# An antibody interface with an Arthrobacter helix-turn-helix regulator

The starting design is an antibody Fv, made of a heavy and a light variable domain, modelled against a helix-turn-helix transcriptional regulator from Arthrobacter.

Starting design: VH: EVQLVESGGGLVKPGGSLKLSCAASGFTFSLYPMSWVRQTPEKRLEWVAMISYNGSKTYYPDSVKGRFTISRDNAKNTLYLQMSSLRSEDTAMYYCARFIPLLAFDYWGQGTLVTVSA VL: DIQMTQSPASQSASLGESVTITCLASQTINDKLAWYQQKPGKSPQLLIYAADQLADGVPSRFSGSGSGTKFSFKISSLQAEDFVSYYCQQYYNFPYTFGGGTKLEIK

Target: MNENETPQKPAAVKVLTRSEVASILGIAPKTLANWHSTGIGPPAMRLHGLVRYDEADFIAWYKACKAAS

A model of the two together, with the target as the first chain:
């Protein structure tokens, strides 16, 4: 259509998917799912029934982990 | 400068109750699962409770299940352990610890002593 | 429950020597093993996580190895401050469990 259209997305909040977080941490998505279900993983939320991660909270959590790759 | 400071330990008789507190500072407390770990007079370390970052899930070994309740107040940056039906084998130094699944228990407090004696 | 068998319970050694401490898990814990140091009157401090990764600020004379059920912790070129207690711990499955500890004493 037109390349000049600006994104319609709200700018206020960014969320990450399970796959995106698992990739940043260098772990299998199943590992991250197990952490979520047992409550030992990074903070998460449900959005439309799906598990999502607030980017700011995840980045703060991730900095403490000193996780590689 | 992560700090974890336990309090509320003391001498209590068998069957008694005691509530421990752990004040957290130097990190965003509400992002992390937290645990209590105890060390007996024989120097054995035992994990005794874990709570998820928002308090929605709790876990206990069989030795304390039904007698101990872990809780947290994220607005006050405080972790708690409510102990009841205390036994002599619960005598230990009780440590508050932060858990990170990639790092295990990366920070521990100084501990608070609980003595259960007739 | 996963039992952790740590050996030896005590070990004597001299400054500059190397020592190795072993932990055996009763079932596989993959690489989810940590090693802690505990000085008298102090709380445990994390030295090694994921079996072989040094925690931030830990001197390179400390090392870990192993996976599955058998794990080793080694201190090379022992310093005076190293003659304290050490514990392994699995964090693979609840309940998380610790080894019985090793007290390292100077000859």
């Amino acid at each position: 259509m037109n390349e000049n259209e600006t994104p319609q997305k709200p700018a206020a909040v960014k969320v990450l998917t399970r796959s995106e977080v698992a990739s940043i941490l260098g772990i299998a998505p199943k590992t991250l799912a197990n952490w979520h279900s047992t409550g030992i993983g990074p903070p998460a939320m449900r959005l439309h029934g799906l598990v999502r991660y607030d980017e700011a909270d995840f980045i703060a959590w991730y900095k403490a982990c000193k996780a590689a790759s | 400068e992560v700090q974890l400071v336990e309090s509320g330990g003391g001498l209590v008789k068998p069957g008694g109750s005691l509530k421990l507190s752990c004040a957290a500072s130097g990190f965003t407390f509400s992002l992390y699962p937290m645990s209590w770990v105890r060390q007996t007079p024989e120097k054995r370390l035992e994990w005794v409770a874990m709570i998820s970052y928002n308090g929605s899930k709790t876990y206990y070994p069989d030795s304390v299940k039904g007698r101990f309740t872990i809780s947290r107040d994220n607005a006050k940056n405080t972790l708690y352990l409510q102990m009841s039906s205390l036994r002599s084998e619960d005598t230990a130094m009780y440590y508050c610890a932060r858990f990170i699944p990639l790092l295990a228990f990366d920070y521990w407090g100084q501990g608070t002593l609980v003595t259960v004696s007739a | 429950d996963i039992q952790m068998t740590q050996s030896p319970a005590s070990q004597s050694a001299s400054l500059g020597e190397s020592v190795t401490i072993t932990c055996l898990a009763s079932q596989t814990i993959n690489d989810k093993l940590a090693w802690y140091q505990q000085k008298p009157g102090k709380s445990p401090q994390l030295l090694i996580y994921a079996a072989d990764q040094l925690a931030d600020g830990v001197p390179s004379r400390f090392s870990g190895s192993g996976s599955g059920t058998k794990f080793s912790f080694k201190i090379s070129s022992l310093q005076a401050e190293d003659f304290v207690s050490y514990y392994c711990q699995q964090y693979y499955n609840f309940p998380y469990t610790f080894g019985g500890g090793t007290k390292l004493e100077i000859k």

Numbering is sequential along each chain, and residues not labelled heavy or light belong to the target. Every structure described here, and every gain, loss or neutral effect, is computed rather than measured.

The heavy chain makes most of the contact. Its CDR-H2 follows the target from Ser37 and Thr38, at the end of one helix, into the loop spanning Gly39 to Ala44. Its CDR-H1 and CDR-H3 cover Ile40 in that loop, Trp35 just before it, and a C-terminal helix bearing Trp61, Ala64 and Cys65. Each round alters the template, meaning the best design so far, and is judged against it.

## The heavy chain along the Ile40 loop

The first round combines heavy Y53I and P101L. Heavy Tyr53, in CDR-H2, rests on Pro43 and hydrogen-bonds to the backbone of Ala44, while heavy Pro101, in CDR-H3, nestles among Trp35, Ile40 and Trp61. Once the pair is introduced, the predicted interaction weakens. The variant has no reliable pose from which to read contacts. Isoleucine lacks tyrosine's ring and hydroxyl, and leucine lacks proline's rigidity, so either change could be responsible.

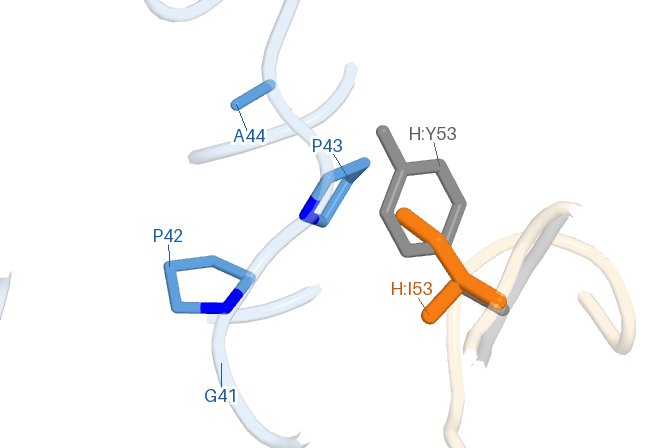
Heavy Y53I, laid onto the template's pose near Gly41 to Ala44, with the old side chain gray, the new one orange and target residues blue. Here and below, any dashes link polar atoms that lie close in one sampled model; a bond that most other predictions lack is treated as absent in the text.

The next round pairs heavy Y53R, again replacing the ring on Pro43, with heavy I100R, where the CDR-H3 isoleucine contacts Ala64. The resulting complex is likely looser than the template's. Its geometry is uncertain, but both changes bring a charge to a largely nonpolar surface.

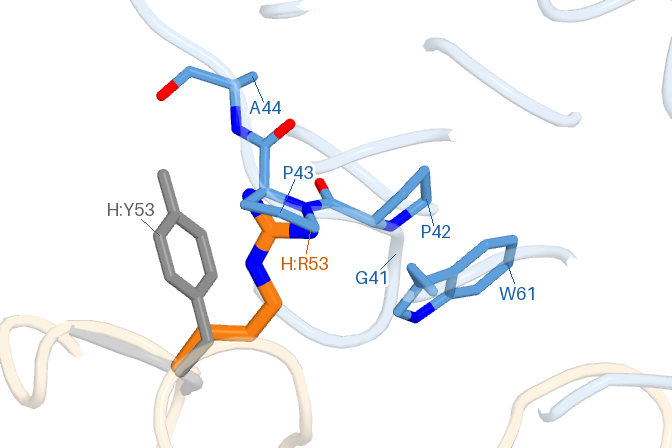
Heavy Y53R, superimposed on the template's pose beside Gly41 to Ala44 and Trp61.

Heavy K57T replaces a CDR-H2 lysine that lies against Ser37. The binder bearing it is predicted to underperform the template. It cannot be placed with confidence, though the short, branched threonine may simply fail to reach the end of the helix.

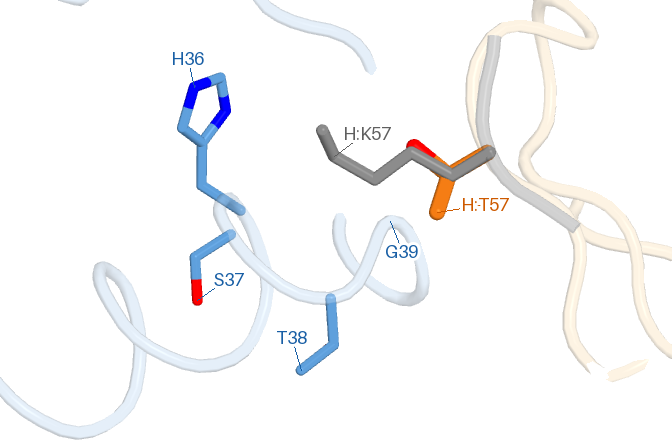
Heavy K57T, laid onto the template's pose next to His36 to Gly39.

Heavy Y53R is then tried alone, removing the tyrosine that meets Pro43 and Ala44. As long as this change is included, the binder is expected to trail the template. Again the pose is unresolved. This change thus does harm without I100R, whose own effect remains unknown. A flat ring against Pro43 is plausibly what both arginine and isoleucine fail to supply.

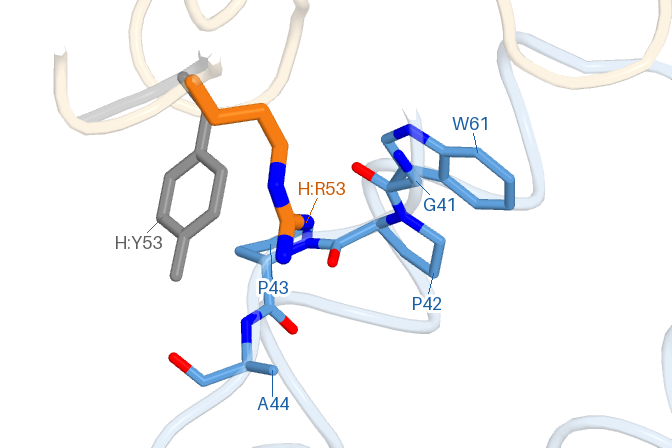
Heavy Y53R as a single change, overlaid on the template's pose with Gly41 to Ala44 and Trp61.

In heavy F99N, a CDR-H3 phenylalanine that leans on Ile40 becomes asparagine. With this change, the modelled interaction weakens. No dependable pose emerges, but a small polar amide is probably poor cover for the hydrocarbon side chain of Ile40.

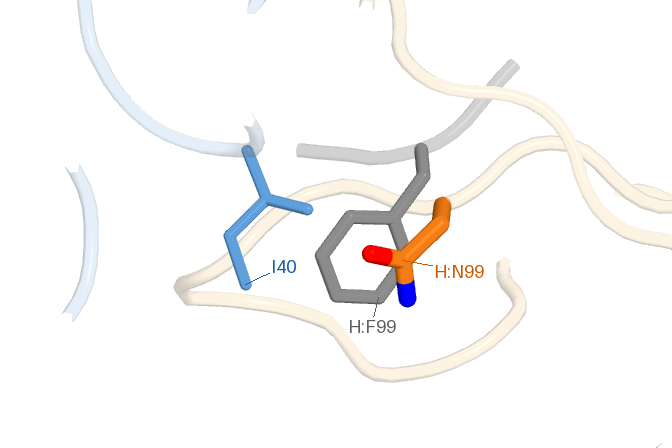
Heavy F99N beside Ile40.

## The C-terminal helix and the interface edges

Light D56Q alters a CDR-L2 aspartate that has no lasting contact with the target. The complex with this binder is likely tighter than with the template, and the variant takes over that role. Light Gln56 forms a backbone-to-backbone hydrogen bond with Ala68 and lies against Ser69. Because that bond does not use the side chain, the benefit may come from removing a negative charge near the target's C-terminus, letting the chains approach.

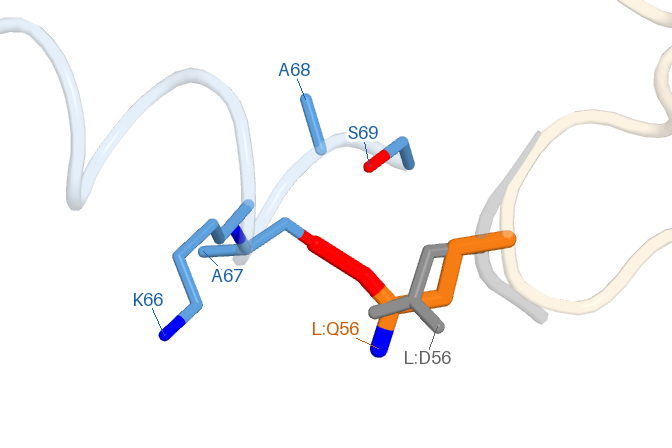
Light D56Q near Lys66 to Ser69.

Heavy Y32V and light Y49L are introduced together. Heavy Tyr32, in CDR-H1, covers Trp61 and Ala64, and light Tyr49, a framework residue, contacts Ser69. The binder bearing both is predicted to fall short of the template. Its placement is unclear. Each change trades a broad ring for a smaller aliphatic group and could leave a gap, but their effects cannot be separated.

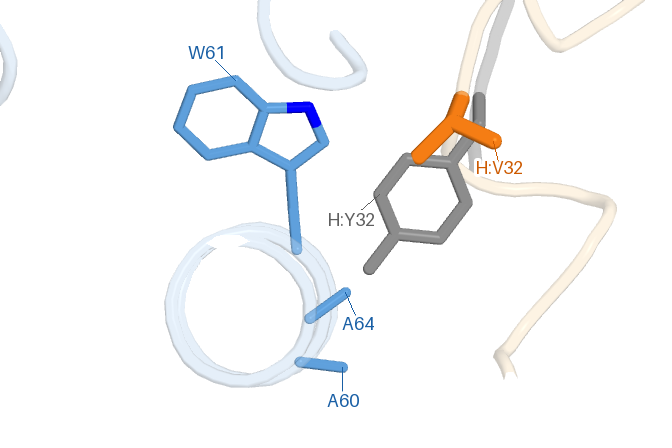
Heavy Y32V with Ala60, Trp61 and Ala64.

Light F94Y adds a hydroxyl to a CDR-L3 ring that only grazes Thr38 and Ile40 in the current template. With this change included, the binder is expected to outbind the template, and it is carried forward. Light Tyr94 sits against Thr38 and hydrogen-bonds to its backbone, probably exploiting a polar group left free at the helix end. The neighbours also shift. Heavy Tyr59 moves its hydrogen bond from the Thr38 backbone to that of Ser37, heavy Lys57 gives up its bond to Ser37 and contacts Gly39, and heavy Met50 meets Ile40.

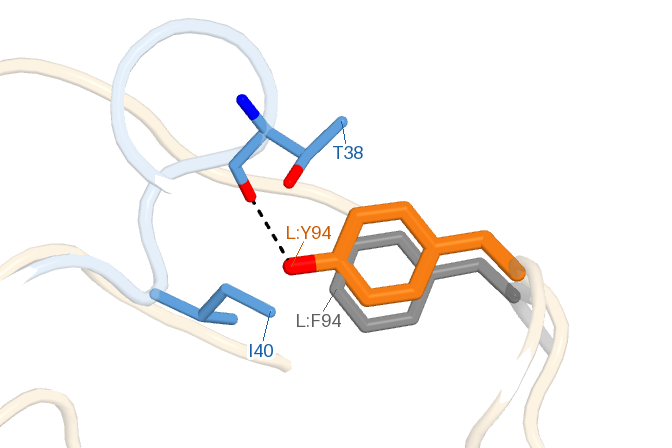
Light F94Y beside Thr38 and Ile40.

Light Y49R is next combined with light Y96F. The framework tyrosine brushes Ser69, and light Tyr96, in CDR-L3, brushes Ile40. Once these changes are introduced, the predicted interaction weakens sharply. No trustworthy pose results, and such faint original contacts do not explain the loss. One or both tyrosines may help support the heavy-chain loops.

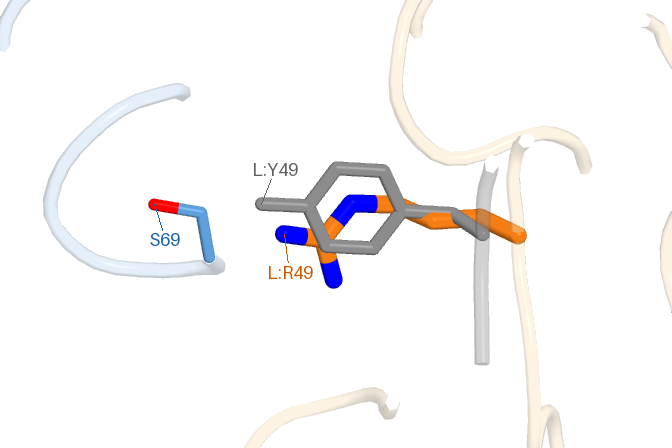
Light Y49R near Ser69.

Heavy Y32F removes the hydroxyl from the ring covering Trp61 and Ala64, at a position that in this template also hydrogen-bonds to the Trp61 backbone. The complex is likely tighter than before, making this variant the new template. Heavy Phe32 retains both packing partners without the hydrogen bond, and heavy Leu103 gains contact with Ser69. The ring appears to be what counts. A helical backbone is already largely hydrogen-bonded, so a hydroxyl may gain too little there to repay its removal from water.

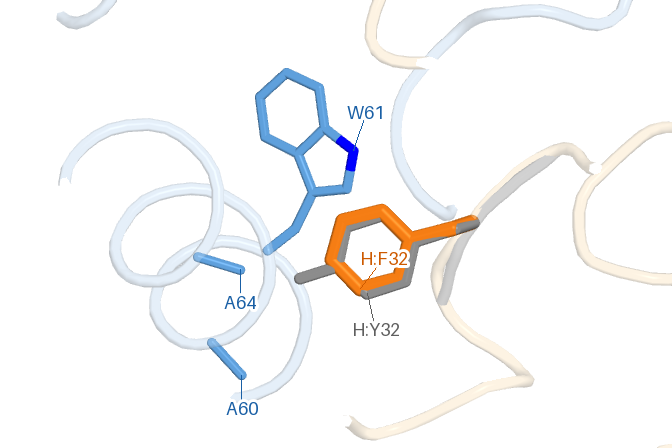
Heavy Y32F with Ala60, Trp61 and Ala64.

## The heavy loops around Gly39, Ile40 and Trp61

Heavy S52D and F99R replace, respectively, a CDR-H2 serine adjoining Gly39 and the phenylalanine on Ile40. The binder bearing them is predicted to underperform the template by a wide margin. It settles into no convincing pose. Burying either charge could be costly, and although the pairing prevents assigning blame, the result agrees with F99N in suggesting that Ile40 needs a nonpolar partner.

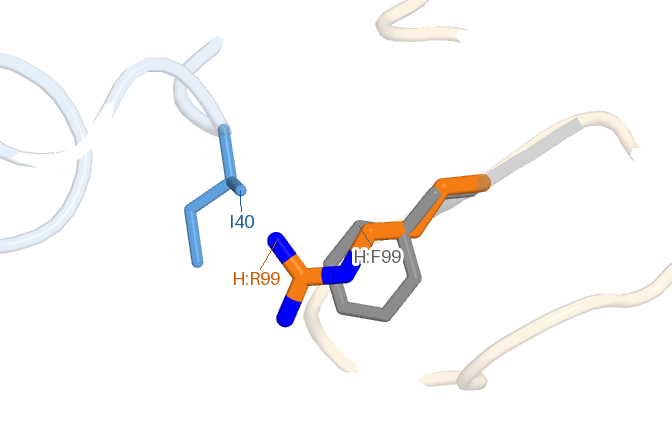
Heavy F99R, laid onto the template's pose next to Ile40.

Heavy F32Q exchanges the ring over Trp61 and Ala64 for a flexible amide. As long as it is included, the binder is expected to fall far behind the template. Heavy Gln32 hydrogen-bonds to the Trp61 backbone but loses the packing against both residues. Together with the tyrosine, phenylalanine and valine variants, this suggests that a broad aromatic face is worth much more here than a hydrogen bond.

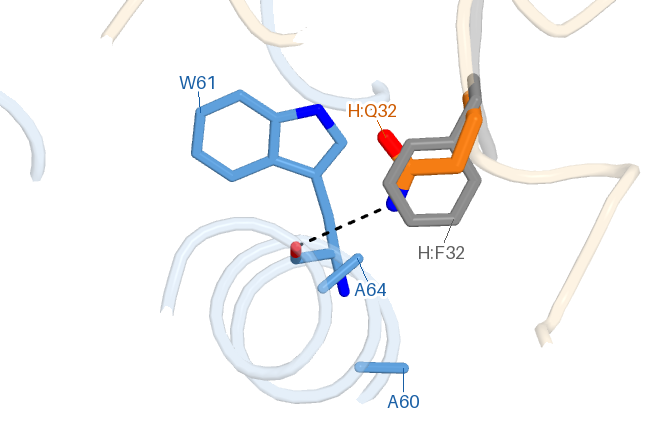
Heavy F32Q with Ala60, Trp61 and Ala64.

Heavy I51V shortens a CDR-H2 residue that only skims Gly39. After this change, the predicted interaction persists essentially unaltered, and the template stays. The valine makes no consistent contact, suggesting that the original one contributes little.

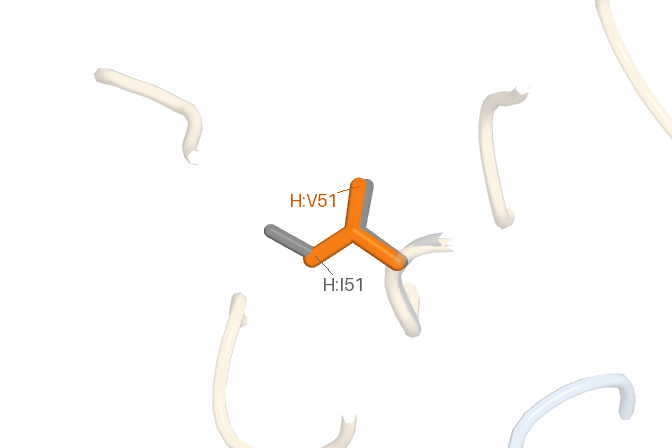
Heavy I51V, with no target residue close enough to be drawn.

Heavy Y107M replaces a CDR-H3 tyrosine in marginal contact with Ala68. The complex is likely no different in strength from the template's, so the change is not kept. Methionine does not engage the target, and this position seems too peripheral for the ring to matter.

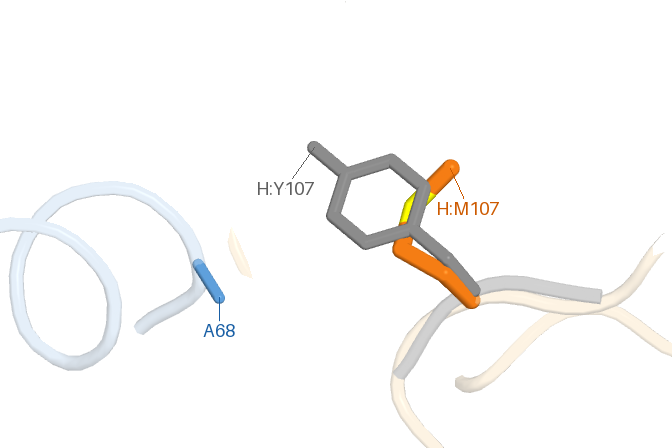
Heavy Y107M near Ala68.

Heavy Y59L removes a CDR-H2 tyrosine that rests on Thr38 and hydrogen-bonds to the Ser37 backbone. This binder is predicted to perform like the template, which is retained. The leucine just reaches Thr38 and Ile40, and light Tyr94 loses its bond and packing with Thr38, while heavy Lys57 gains contact with Ser37. The contacts alone do not explain why these losses are tolerated, though this edge may allow several comparable arrangements.

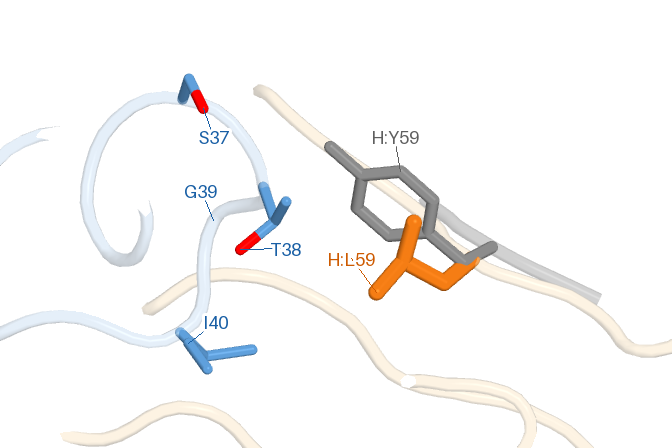
Heavy Y59L beside Ser37 to Ile40.

## CDR-H3 and its neighbours

Heavy P33A is paired with heavy I100L. The CDR-H1 proline contacts Ile40, and the isoleucine, in the current template, contacts Cys65. With both included, the binder is expected to outbind the template and so replaces it. Heavy Ala33 still meets Ile40, while heavy Leu100 spans Trp61, Ala64 and Cys65. Heavy Tyr53 gains contact with Gly39 and Gly41, including a backbone-to-backbone hydrogen bond to Gly39. Meanwhile heavy Lys57 loses its Gly39 contact and a bond to the His36 backbone, and heavy Tyr59 loses its bond to Ser37. Leucine may fit the helix better, and alanine may let the target loop settle closer, but neither is tested alone.

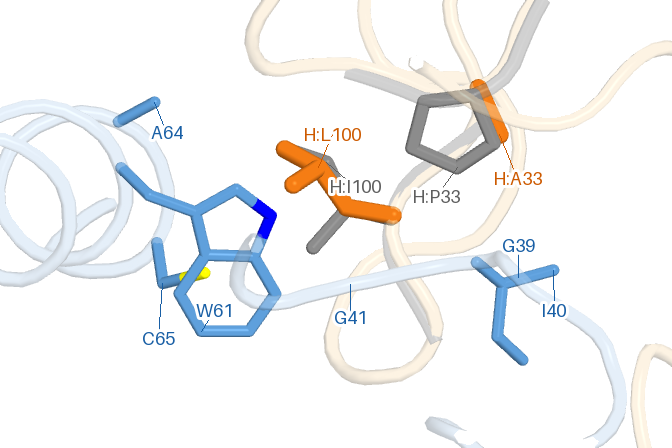
Heavy I100L and P33A with Gly39 to Gly41, Trp61, Ala64 and Cys65.

Heavy A104G and light A55V are made together. The first alanine, in CDR-H3, has no regular target contact, and the second, in CDR-L2, lightly touches Ser69. Once they are introduced, the predicted interaction strengthens, and both are kept. Heavy Gly104 remains out of contact, and light Val55 merely grazes Ala68. These contacts do not account for the gain, which may reflect a subtle adjustment of the loops.

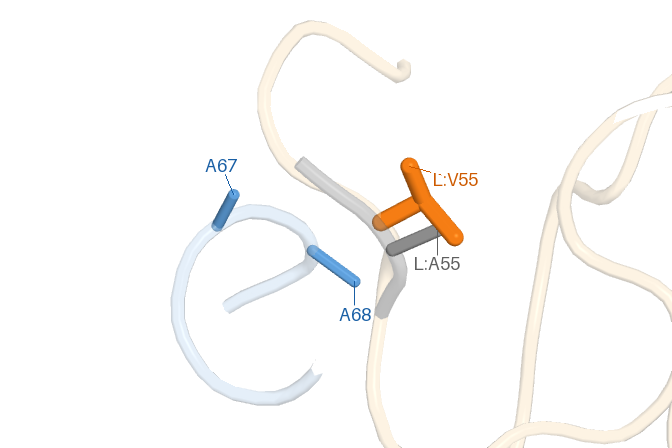
Light A55V near Ala67 and Ala68.

## What the target asks of a binder

The best design carries heavy Y32F, P33A, I100L and A104G with light A55V, D56Q and F94Y. It has a confidently modelled interface and is predicted to bind far better than the starting design.

Final design: VH: EVQLVESGGGLVKPGGSLKLSCAASGFTFSLFAMSWVRQTPEKRLEWVAMISYNGSKTYYPDSVKGRFTISRDNAKNTLYLQMSSLRSEDTAMYYCARFLPLLGFDYWGQGTLVTVSA VL: DIQMTQSPASQSASLGESVTITCLASQTINDKLAWYQQKPGKSPQLLIYAADQLVQGVPSRFSGSGSGTKFSFKISSLQAEDFVSYYCQQYYNYPYTFGGGTKLEIK

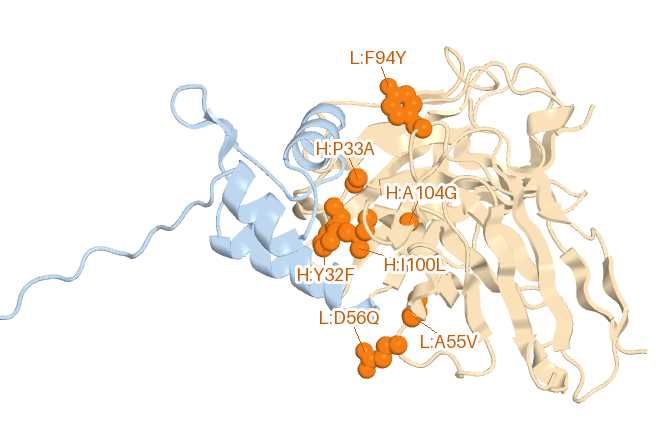
The whole final complex, with the target pale blue, the binder pale orange and side chains that differ from the start as orange spheres.

The predictions favor a nonpolar centre. Ile40 is surrounded by heavy Ala33, Met50, Phe99 and Pro101. The surface formed by Trp35, Trp61, Ala64 and Cys65 takes an aromatic ring at heavy 32, preferably phenylalanine, and aliphatic side chains at heavy 100 to 103. Heavy 53 is best kept as tyrosine, lying against Pro43 and bonding to the loop's backbone.

At the edges, the predictions favor the long lysine at heavy 57 near Ser37 and a neutral glutamine at light 56 near Ala68. Tyrosine is preferred to phenylalanine at light 94, although its Thr38 contact is not evident in the final model. Heavy 51, 59 and 107 tolerate the nonpolar replacements tried.

The changes to avoid are polar or charged replacements for the rings at heavy 32, 53 and 99, and shortening heavy Lys57 to threonine. Light Tyr49 and Tyr96 are also safer left intact, though they are only tested in combinations. Against the Trp61 helix in particular, the predictions favor close nonpolar packing over a hydrogen bond.